# Substitutions in an antibody against a Rho-binding antiterminator

The target was the Rho-binding antiterminator of Alteromonas sp. 5E99-2. Its binding site spanned several strands and the loops beside them.

Target sequence: MISCSDYDYIELVCLYKMTVELHFEGFSIIGVAHDTKRNSELLEGIQLIIEDDVQWYPLDTLLAMTAITKNTFFQHLEFSH

Starting antibody Fv: VH: EVQLVESGGGLVQPGGSLRLSCAASEFTYSNYLDSWVRQAPGKGLEWVSVITQGGSTDYADSVKGRFTISRDSSKNTLYLQMNSLRAEDTAVYYCARDDLQTDFIYWGQGTLVTVSS VL: DIQMTQPPSPLFASVGDRVTITCRASQSIFIFLAWYQQKPGKAPKLLIYKASTLESGVPSRFSGSGSETEFTLTISSLQPDDFATYYCQQAFTFVWTFGQGTKVEIK

Predicted starting complex, target first:
């Protein structure tokens, strides 16, 4: 489970509908941050919009996030778990 | 300083295919975005496609489904595979790099693609 | 997509003139606007990013201003090397879009 301070950035990108790149072990994905949601196993995740489809990605394995939408809050974050 | 050099342009018939290359002079340790940007003769600049350092890709609607951007990291080379070419794809194609601190700061010299019967 | 609008080409000017080129965005891009210079047969060259920050090596006669939807590139005293086409580009968010360009030609 990511820290509360790291979760604030996840909520930030969703609030502003930012395009982000999420980095996981072995892959990365680009999409528009949409919302946070628990899946059917009660795991917390982030929803991205990718080509008009909503995709869900787990936060507990998220390694880093890069801001593709320019902003004044961050450019790149590495998450601690 | 990064130098980018495009190659692979030429004359091709409508419906044909062509693969462009962009050789980069060095690896960058920071995050960056590599794009293809095109310019039709006498016209302005149009973004075409992007690949991130992490390998994520995206495309302009006008080329989606027909063009594929890729990278060979062992050769520091960016590719654009262009299929189902149309006359409106005629342009000089530039590769450009955004270092995420500025905008498109590095550009190649361009390679001309002409789609004509 | 965010539409970027520049005045139509050409803009005629003489060496020594103060030249002003405008750029309008269809929605706010805050300060995330870039200006490029392009000469015939050459690649675009980044002049200004974040609306007003001069790229390294760009002459100080170039300046940028504006925010939100209205932006201006100014050349304080036009030099012979400055006859070129100038493009604005929104660098705020994907999908990247450019203005149609403003060509500065000798009067």
């Amino acid at each position: 489970m990511i820290s509360c301070s790291d979760y604030d950035y996840i909520e930030l990108v969703c609030l502003y509908k930012m395009t982000v790149e999420l980095h996981f072990e072995g892959f990365s994905i680009i999409g528009v941050a949409h919302d946070t949601k628990r899946n059917s196993e009660l795991l917390e995740g982030i929803q991205l919009i990718i080509e008009d489809d909503v995709q869900w990605y787990p936060l507990d394995t998220l390694l880093a996030m890069t801001a593709i939408t320019k902003n004044t809050f961050f450019q790149h974050l590495e998450f601690s778990h | 300083e990064v130098q980018l050099v495009e190659s692979g342009g030429g004359l091709v018939q409508p419906g044909g295919s062509l693969r462009l290359s962009c050789a980069a002079s060095e690896f960058t340790y920071s995050n960056y975005l590599d794009s293809w940007v095109r310019q039709a003769p006498g016209k302005g600049l149009e973004w075409v496609s992007v690949i991130t350092q992490g390998g994520s890709t995206d495309y302009a609607d006008s080329v989606k489904g027909r063009f594929t951007i890729s990278r060979d990291s062992s050769k520091n080379t960016l590719y654009l595979q262009m299929n189902s070419l149309r006359a409106e794809d005629t342009a000089v194609y530039y590769c450009a790099r955004d270092d995420l601190q500025t905008d498109f700061i590095y550009w190649g010299q361009g390679t001309l693609v002409t789609v004509s019967s | 997509d965010i539409q970027m609008t520049q005045p139509p080409s050409p803009l005629f000017a003489s060496v020594g003139d103060r030249v002003t080129i405008t750029c309008r965005a269809s929605q706010s891009i805050f300060i995330f606007l870039a200006w490029y210079q392009q000469k015939p047969g050459k690649a675009p060259k980044l002049l200004i990013y974040k609306a007003s920050t001069l790229e390294s090596g760009v002459p100080s006669r170039f300046s940028g201003s504006g925010s939100e939807t209205e932006f201006t590139l100014t050349i304080s005293s036009l030099q012979p090397d400055d006859f070129a086409t100038y493009y604005c580009q929104q660098a705020f968010t994907f999908v990247w879009t450019f203005g149609q360009g403003t060509k500065v030609e000798i009067k």

Numbering runs sequentially along each chain. Antibody residues are marked heavy or light, and unmarked residues belong to the target.

Initially, CDR-H2 lay against strand residues E21 and I30, while CDR-H3 reached loop residues K70 and Q75. Heavy L33 and the light chain covered the stretch from I68 to N71. Each mutant was compared with its parent, the best design up to that point. However believable, these structures and binding effects were computed and never measured.

## Heavy S56->D

Heavy S56, in CDR-H2, hydrogen-bonded to E21 and rested against I30. Aspartate here was predicted to diminish binding, so the parent stayed. The mutant had no reliable pose, but placing a carboxylate beside E21 probably caused repulsion.

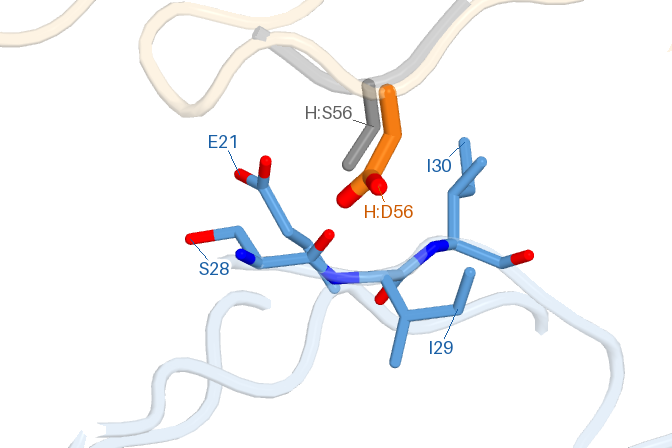
Heavy S56->D is overlaid on the parent's pose, with the old side chain gray, the new one orange and target E21, S28, I29 and I30 blue. Dashes in these pictures mark polar contacts in a single prediction; only those that persist from model to model count as bonds in the text.

## Heavy T102->Q/D103->W

In CDR-H3, heavy T102 grazed K70 and heavy D103 formed a salt bridge with it. Changing them to glutamine and tryptophan was predicted to diminish binding, and both were dropped. The new contacts were uncertain. The larger side chains may have crowded the lysine, though neither was tested alone.

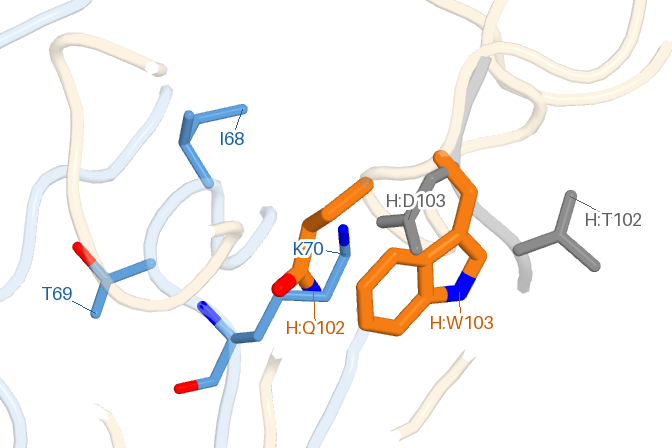
Heavy T102->Q/D103->W is overlaid on the parent's pose near target I68, T69 and K70.

## Heavy S56->Q

Glutamine replaced the serine beside E21 and I30. Predicted binding was about unchanged, and the parent was kept. The mutant could not be placed reliably, but the contrast with aspartate suggested that a neutral, flexible side chain was easier to accommodate than an acid.

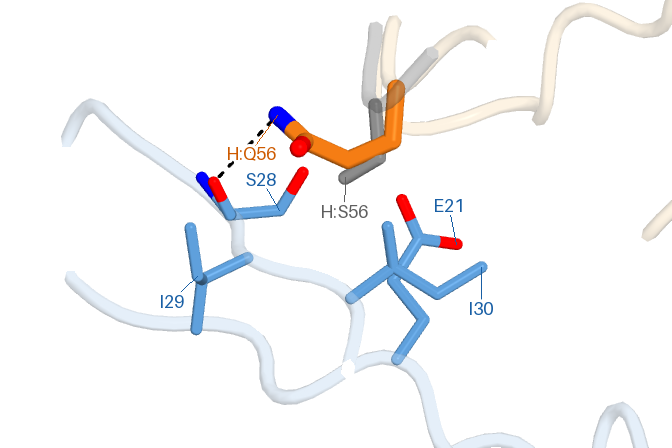
Heavy S56->Q is shown with target E21, S28, I29 and I30.

## Light A91->M

Light A91, in CDR-L3, only brushed K70. Methionine was predicted to boost binding, and this mutant became the parent.

The new side chain hardly reached K70 either, so local contacts did not explain the gain. Elsewhere, heavy N31 met T66, heavy D103 packed against K70 and the heavy G54 backbone bonded to E21. Heavy D58 moved away from the like-charged E51, while light T93 lost its hold on T69. A small shift of the whole antibody may have been responsible.

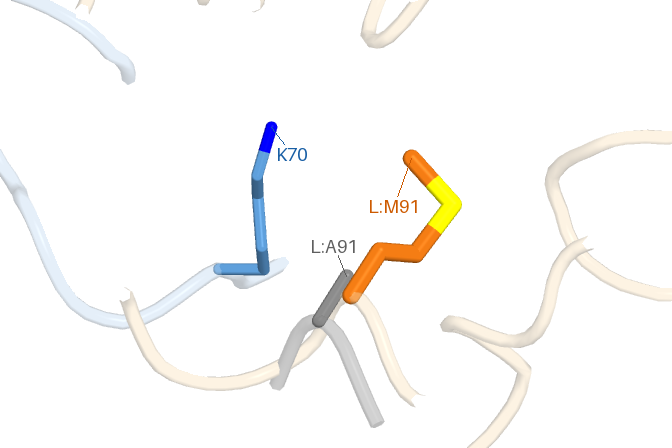
Light A91->M is shown beside target K70.

## Heavy T52->A/G54->Y/D58->Q and light F32->W

In CDR-H2, heavy T52 touched and hydrogen-bonded to E21, heavy G54 bonded to it through the backbone, and heavy D58 had no lasting partner. Light F32, in CDR-L1, lay against K70 and N71. Together, the four substitutions were predicted to boost binding, and all were carried forward.

Heavy Y54 spread over E21, H23, A64 and H76, and the backbone of heavy residues 53 to 56 gathered around E21 with hydrogen bonds. Heavy A52 still touched E21, heavy Q58 reached I30, and light W32 kept its predecessor's partners. Backbone amides suit a carboxylate, and a ring covers surface that glycine cannot. Both plausibly helped, although this mutant could not apportion the credit.

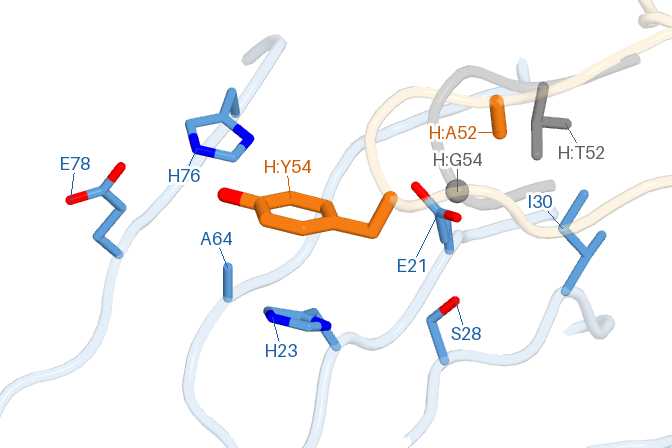
Heavy T52->A/G54->Y is shown among target E21, H23, S28, A64 and H76.

## Heavy S56->A

Heavy S56 now hydrogen-bonded to E21, S28 and the I29 backbone, and packed against E21, I29 and I30. Trimming it to alanine left predicted binding much the same, so the parent stayed. Alanine kept the backbone bond to E21 and nestled against all four residues. The hydroxyl seemed dispensable, perhaps because its bonds only repaid the cost of shedding water.

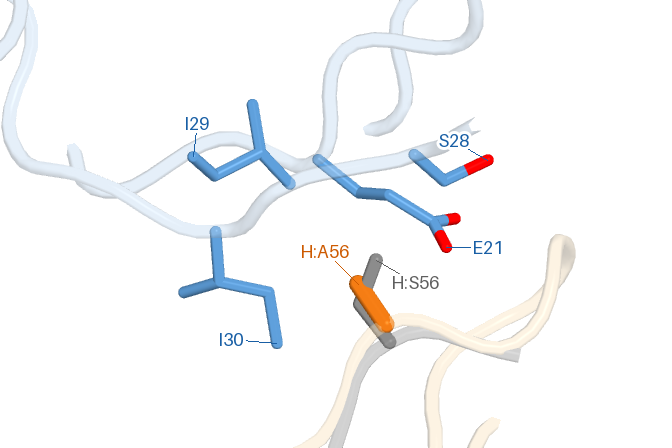
Heavy S56->A is shown against target E21, S28, I29 and I30.

## Heavy S56->D alongside heavy Y54

The same serine, bonded to E21, S28 and I29, was changed to aspartate in the remodelled loop. This was predicted to diminish binding sharply and was discarded. No dependable pose emerged. An acid probably repelled E21 and may have competed for the amides holding it.

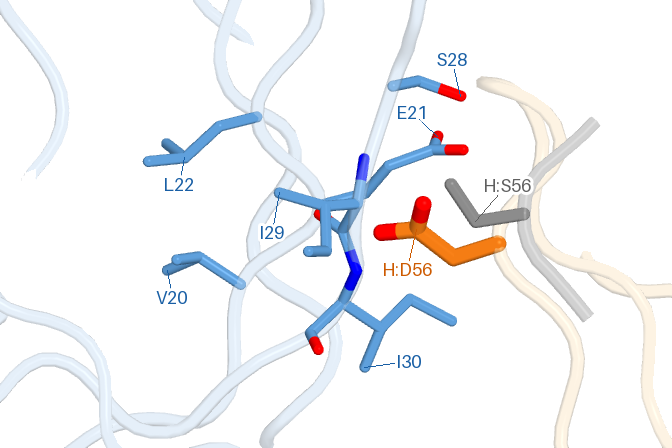
Heavy S56->D is overlaid on the parent's pose near target E21, S28, I29 and I30.

## Heavy Q53->T/Y54->G/S56->Y and light F94->M

All three heavy residues bonded to E21 through their backbones, with heavy Y54 also covering H23, A64 and H76 and heavy S56 abutting I29 and I30. Light F94, in CDR-L3, touched T19 and I68. The combination was predicted to diminish binding greatly, leaving the parent in place. With no trustworthy pose, the cause was unclear, but removing one ring and forcing another into tight quarters could both have hurt.

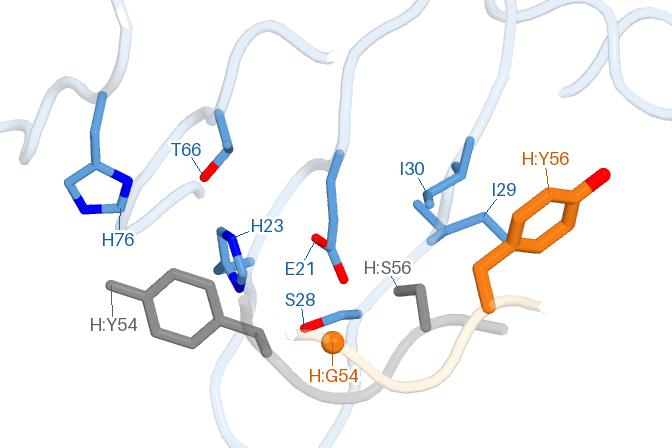
Heavy Y54->G/S56->Y is shown with target E21, H23, I29, I30 and H76.

## Heavy S56->A/D103->S

Heavy S56 bonded to E21, S28 and I29, while heavy D103 lay against K70 in a salt bridge. The paired substitutions were predicted to boost binding and gave the next parent.

Heavy A56 packed as it had before, and heavy S103 had no stable contact. Heavy L100 gained T66, light W32 gained T72 and the heavy T102 backbone bonded to K70, although light F92 loosened from T69 and K70. Since the alanine alone had been neutral in the same parent, the gain probably came from heavy D103->S, alone or in concert with it. With heavy D98 available to pair with K70, a second acid may have been unnecessary and costly to bury.

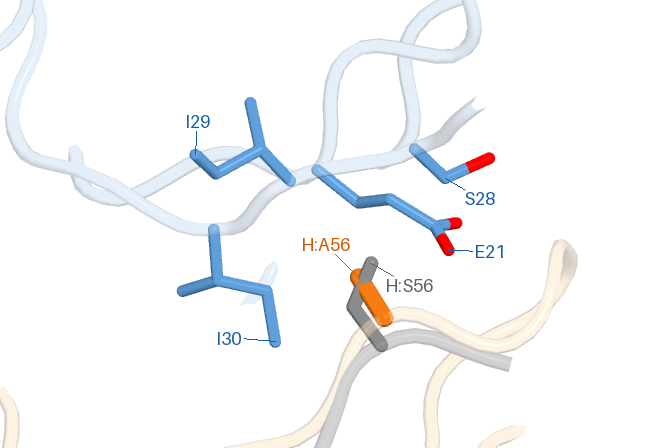
Heavy S56->A is shown beside target E21, S28, I29 and I30.

## Heavy Y54->G and light M91->D/T93->D

Heavy Y54 covered E21, H23, A64 and H76. Light M91 by now touched K70 and shared a backbone bond with it, while light T93 skimmed T69. These substitutions were predicted to diminish binding severely, and none was kept.

Light D91 formed a salt bridge with K70, and light D93 hydrogen-bonded to T19 and T69. Heavy G54 kept the backbone bonds but lost all the ring's packing. The added polar contacts apparently could not offset that loss, or carried burial costs of their own.

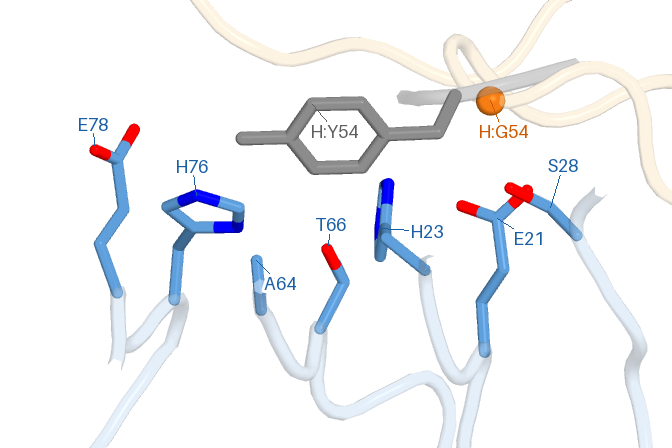
Heavy Y54->G is shown with target E21, H23, S28, A64 and H76.

## Heavy Y54->M

Here only the tyrosine over E21, H23, A64 and H76 changed. Methionine was predicted to diminish binding steeply, so tyrosine stayed. The model offered no reliable contacts, but the result suggested that a flexible hydrophobic chain could not replace a flat ring against the two histidines.

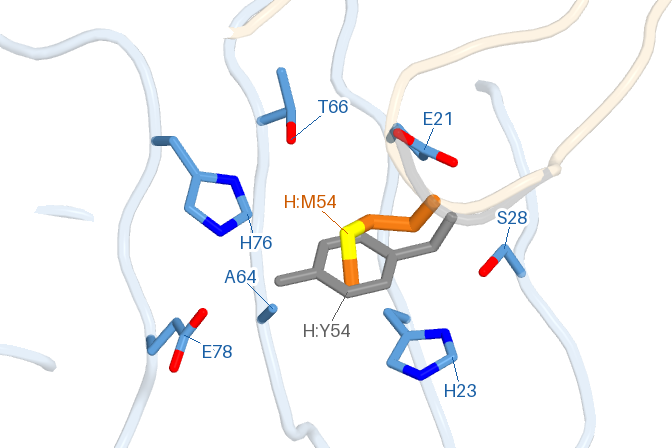
Heavy Y54->M is shown among target E21, H23, A64 and H76.

## Heavy A56->Y

Heavy A56 sat against E21, S28, I29 and I30. A tyrosine there was predicted to diminish binding greatly and was not adopted. The pose was unresolved. Unlike the flexible glutamine tolerated earlier, a rigid ring probably could not bend clear of the strand.

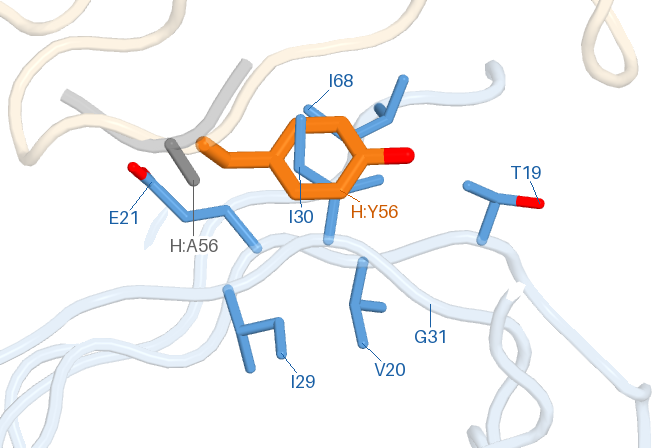
Heavy A56->Y is overlaid on the parent's pose near target T19, E21, I29, I30 and I68.

## Heavy N31->Y/Y54->F/L100->D and light F92->S

Heavy N31, in CDR-H1, touched H76, heavy Y54 covered the histidine patch, and heavy L100 lay on T66 and Q75. Light F92 grazed T69 and K70. The set was predicted to diminish binding, and the parent was retained.

Heavy F54 reproduced the tyrosine's contacts and heavy Y31 still met H76. Heavy D100 lost T66, however, and light S92 only brushed T69. Reduced hydrophobic cover at those two positions was a plausible cause, though not an isolated one.

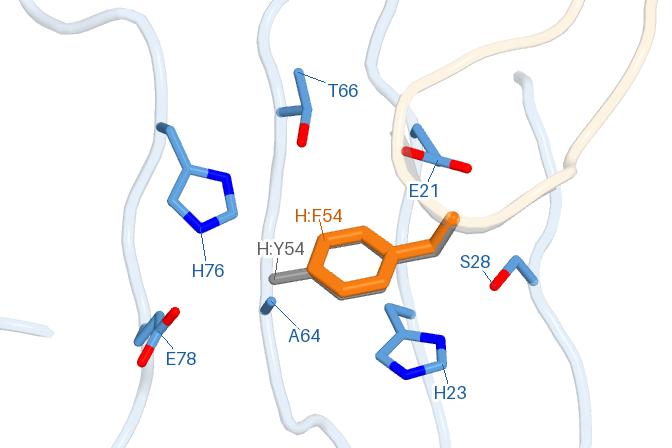
Heavy Y54->F is shown with target E21, H23, A64 and H76.

## Heavy Q101->H/T102->Y

Heavy Q101 lightly touched K70 and Q75, and the heavy T102 backbone bonded to K70. Putting rings at both positions was predicted to diminish binding sharply, and the mutant was set aside. No convincing pose was found. As with heavy T102->Q/D103->W, added bulk may have crowded CDR-H3 against the target loop.

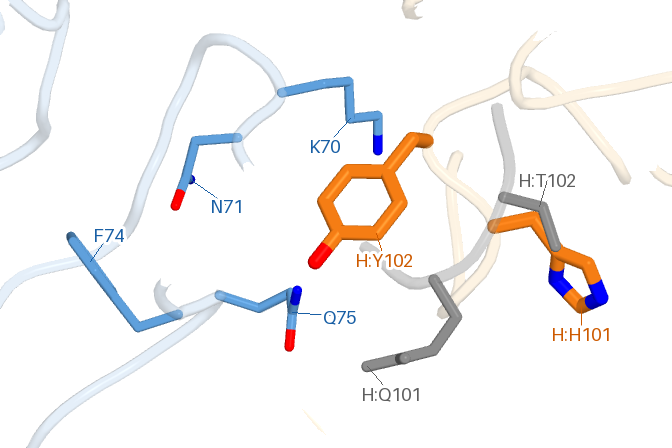
Heavy Q101->H/T102->Y is overlaid on the parent's pose beside target K70, N71, F74 and Q75.

## Heavy T57->P and light F94->V

Heavy T57, in CDR-H2, just reached I30, while light F94 spanned T19 and I68. This pair was predicted to diminish binding and was dropped. Proline still skimmed I30, and valine kept I68 but lost T19. Backbone bonds from heavy T102 and light M91 to K70 also disappeared. Either proline's rigidity or valine's branched shape might have disturbed the fit.

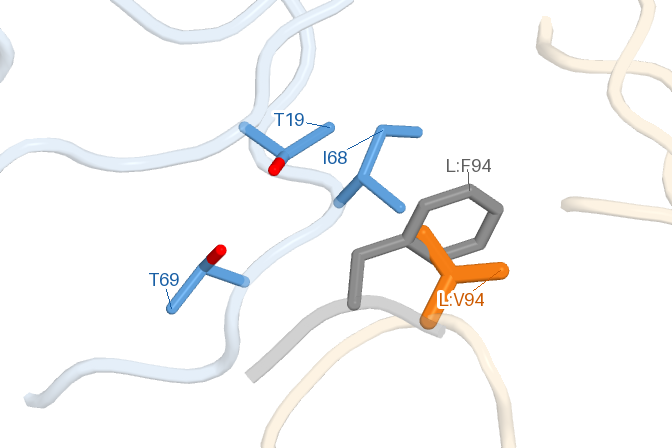
Light F94->V is shown near target T19, I68 and T69.

## Heavy A52->I/T57->R and light F92->N

Heavy A52 packed against E21, heavy T57 grazed I30, and light F92 brushed T69 and K70. Replacing all three was predicted to diminish binding severely, so the parent stood. The new contacts could not be established. Isoleucine may have crowded the loop around E21, but the other substitutions could also have contributed.

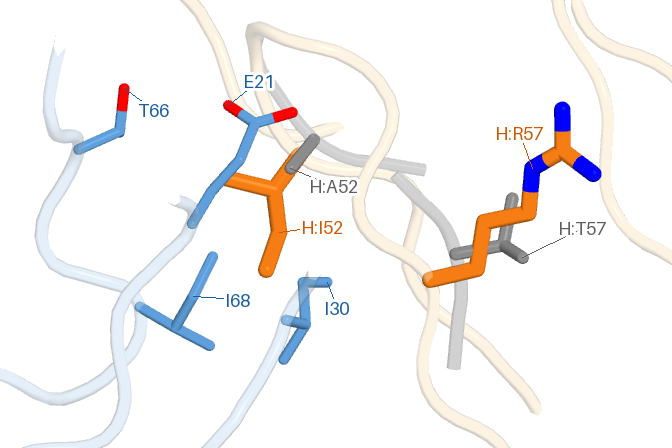
Heavy A52->I/T57->R is overlaid on the parent's pose with target E21, I30, T66 and I68.

## Light F30->N/M91->A/F94->S

Light F30, in CDR-L1, skimmed T72, light M91 touched and backbone-bonded to K70, and light F94 lay on T19 and I68. The three smaller residues were predicted to boost binding and were kept, undoing the earlier light A91->M.

None of them made more than glancing contact. However, light F92 regained its packing on T69 and its backbone bond to K70, and heavy Q101 settled against Q75. Heavy T102 lost its bond to K70, and light W32 left T72. Less bulk may have let CDR-L3 seat better, though the individual effects were not separated.

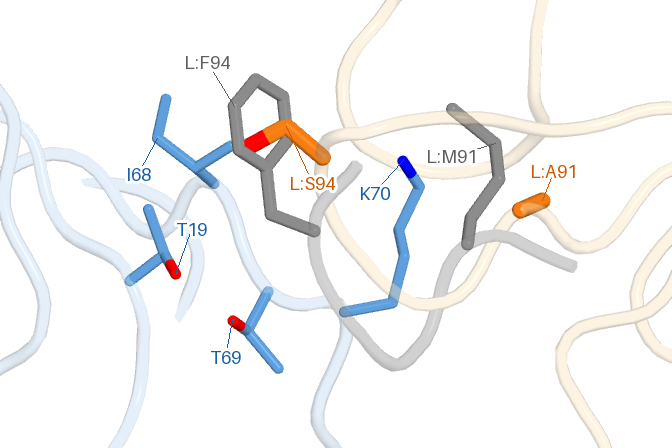
Light M91->A/F94->S is shown with target T19, I68, T69 and K70.

## The resulting antibody

That mutant was the best overall, with a confidently modelled interface. Its substitutions, heavy T52->A/G54->Y/S56->A/D58->Q/D103->S and light F30->N/F32->W/F94->S, were together predicted to boost binding greatly over the starting antibody.

Final sequence: VH: EVQLVESGGGLVQPGGSLRLSCAASEFTYSNYLDSWVRQAPGKGLEWVSVIAQYGATQYADSVKGRFTISRDSSKNTLYLQMNSLRAEDTAVYYCARDDLQTSFIYWGQGTLVTVSS VL: DIQMTQPPSPLFASVGDRVTITCRASQSINIWLAWYQQKPGKAPKLLIYKASTLESGVPSRFSGSGSETEFTLTISSLQPDDFATYYCQQAFTSVWTFGQGTKVEIK

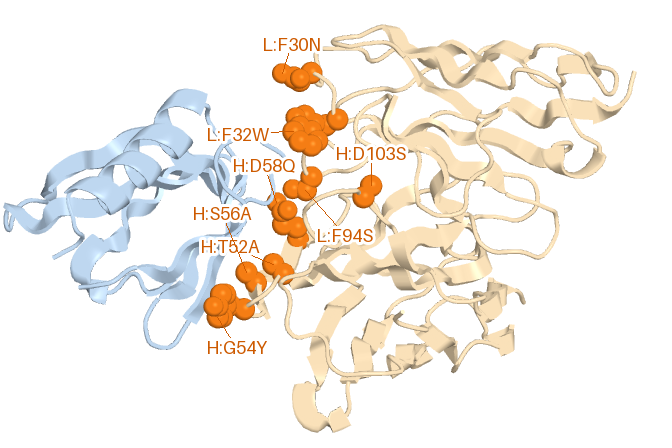
The whole complex is shown with the target pale blue, the antibody pale orange and side chains that differ from the start as orange spheres.

## What the predictions favored

On the strands, the predictions favored a CDR-H2 whose backbone, from heavy 53 to 56, cradled E21. The best designs had tyrosine at heavy 54 over H23, A64 and H76, flanked by small residues at heavy 52 and 56. Phenylalanine at heavy 54 made the same contacts but was never tested alone.

Along the target's loops, the favored design covered I68 with hydrophobic heavy L33 and light W96, and T69 to N71 with aromatic light F92 and light W32. One acid, heavy D98, paired with K70, while heavy L100 and heavy Q101 met Q75. Small residues at heavy 103 and, in combination, light 91 and 94 suited this arrangement.

The predictions argued most clearly against losing the ring at heavy 54 or placing an acid or a large ring at heavy 56. Combined substitutions also cautioned against added bulk at heavy 52 and heavy 101 to 103. Overall, they favored a close, uncrowded fit over simply adding hydrogen bonds or salt bridges.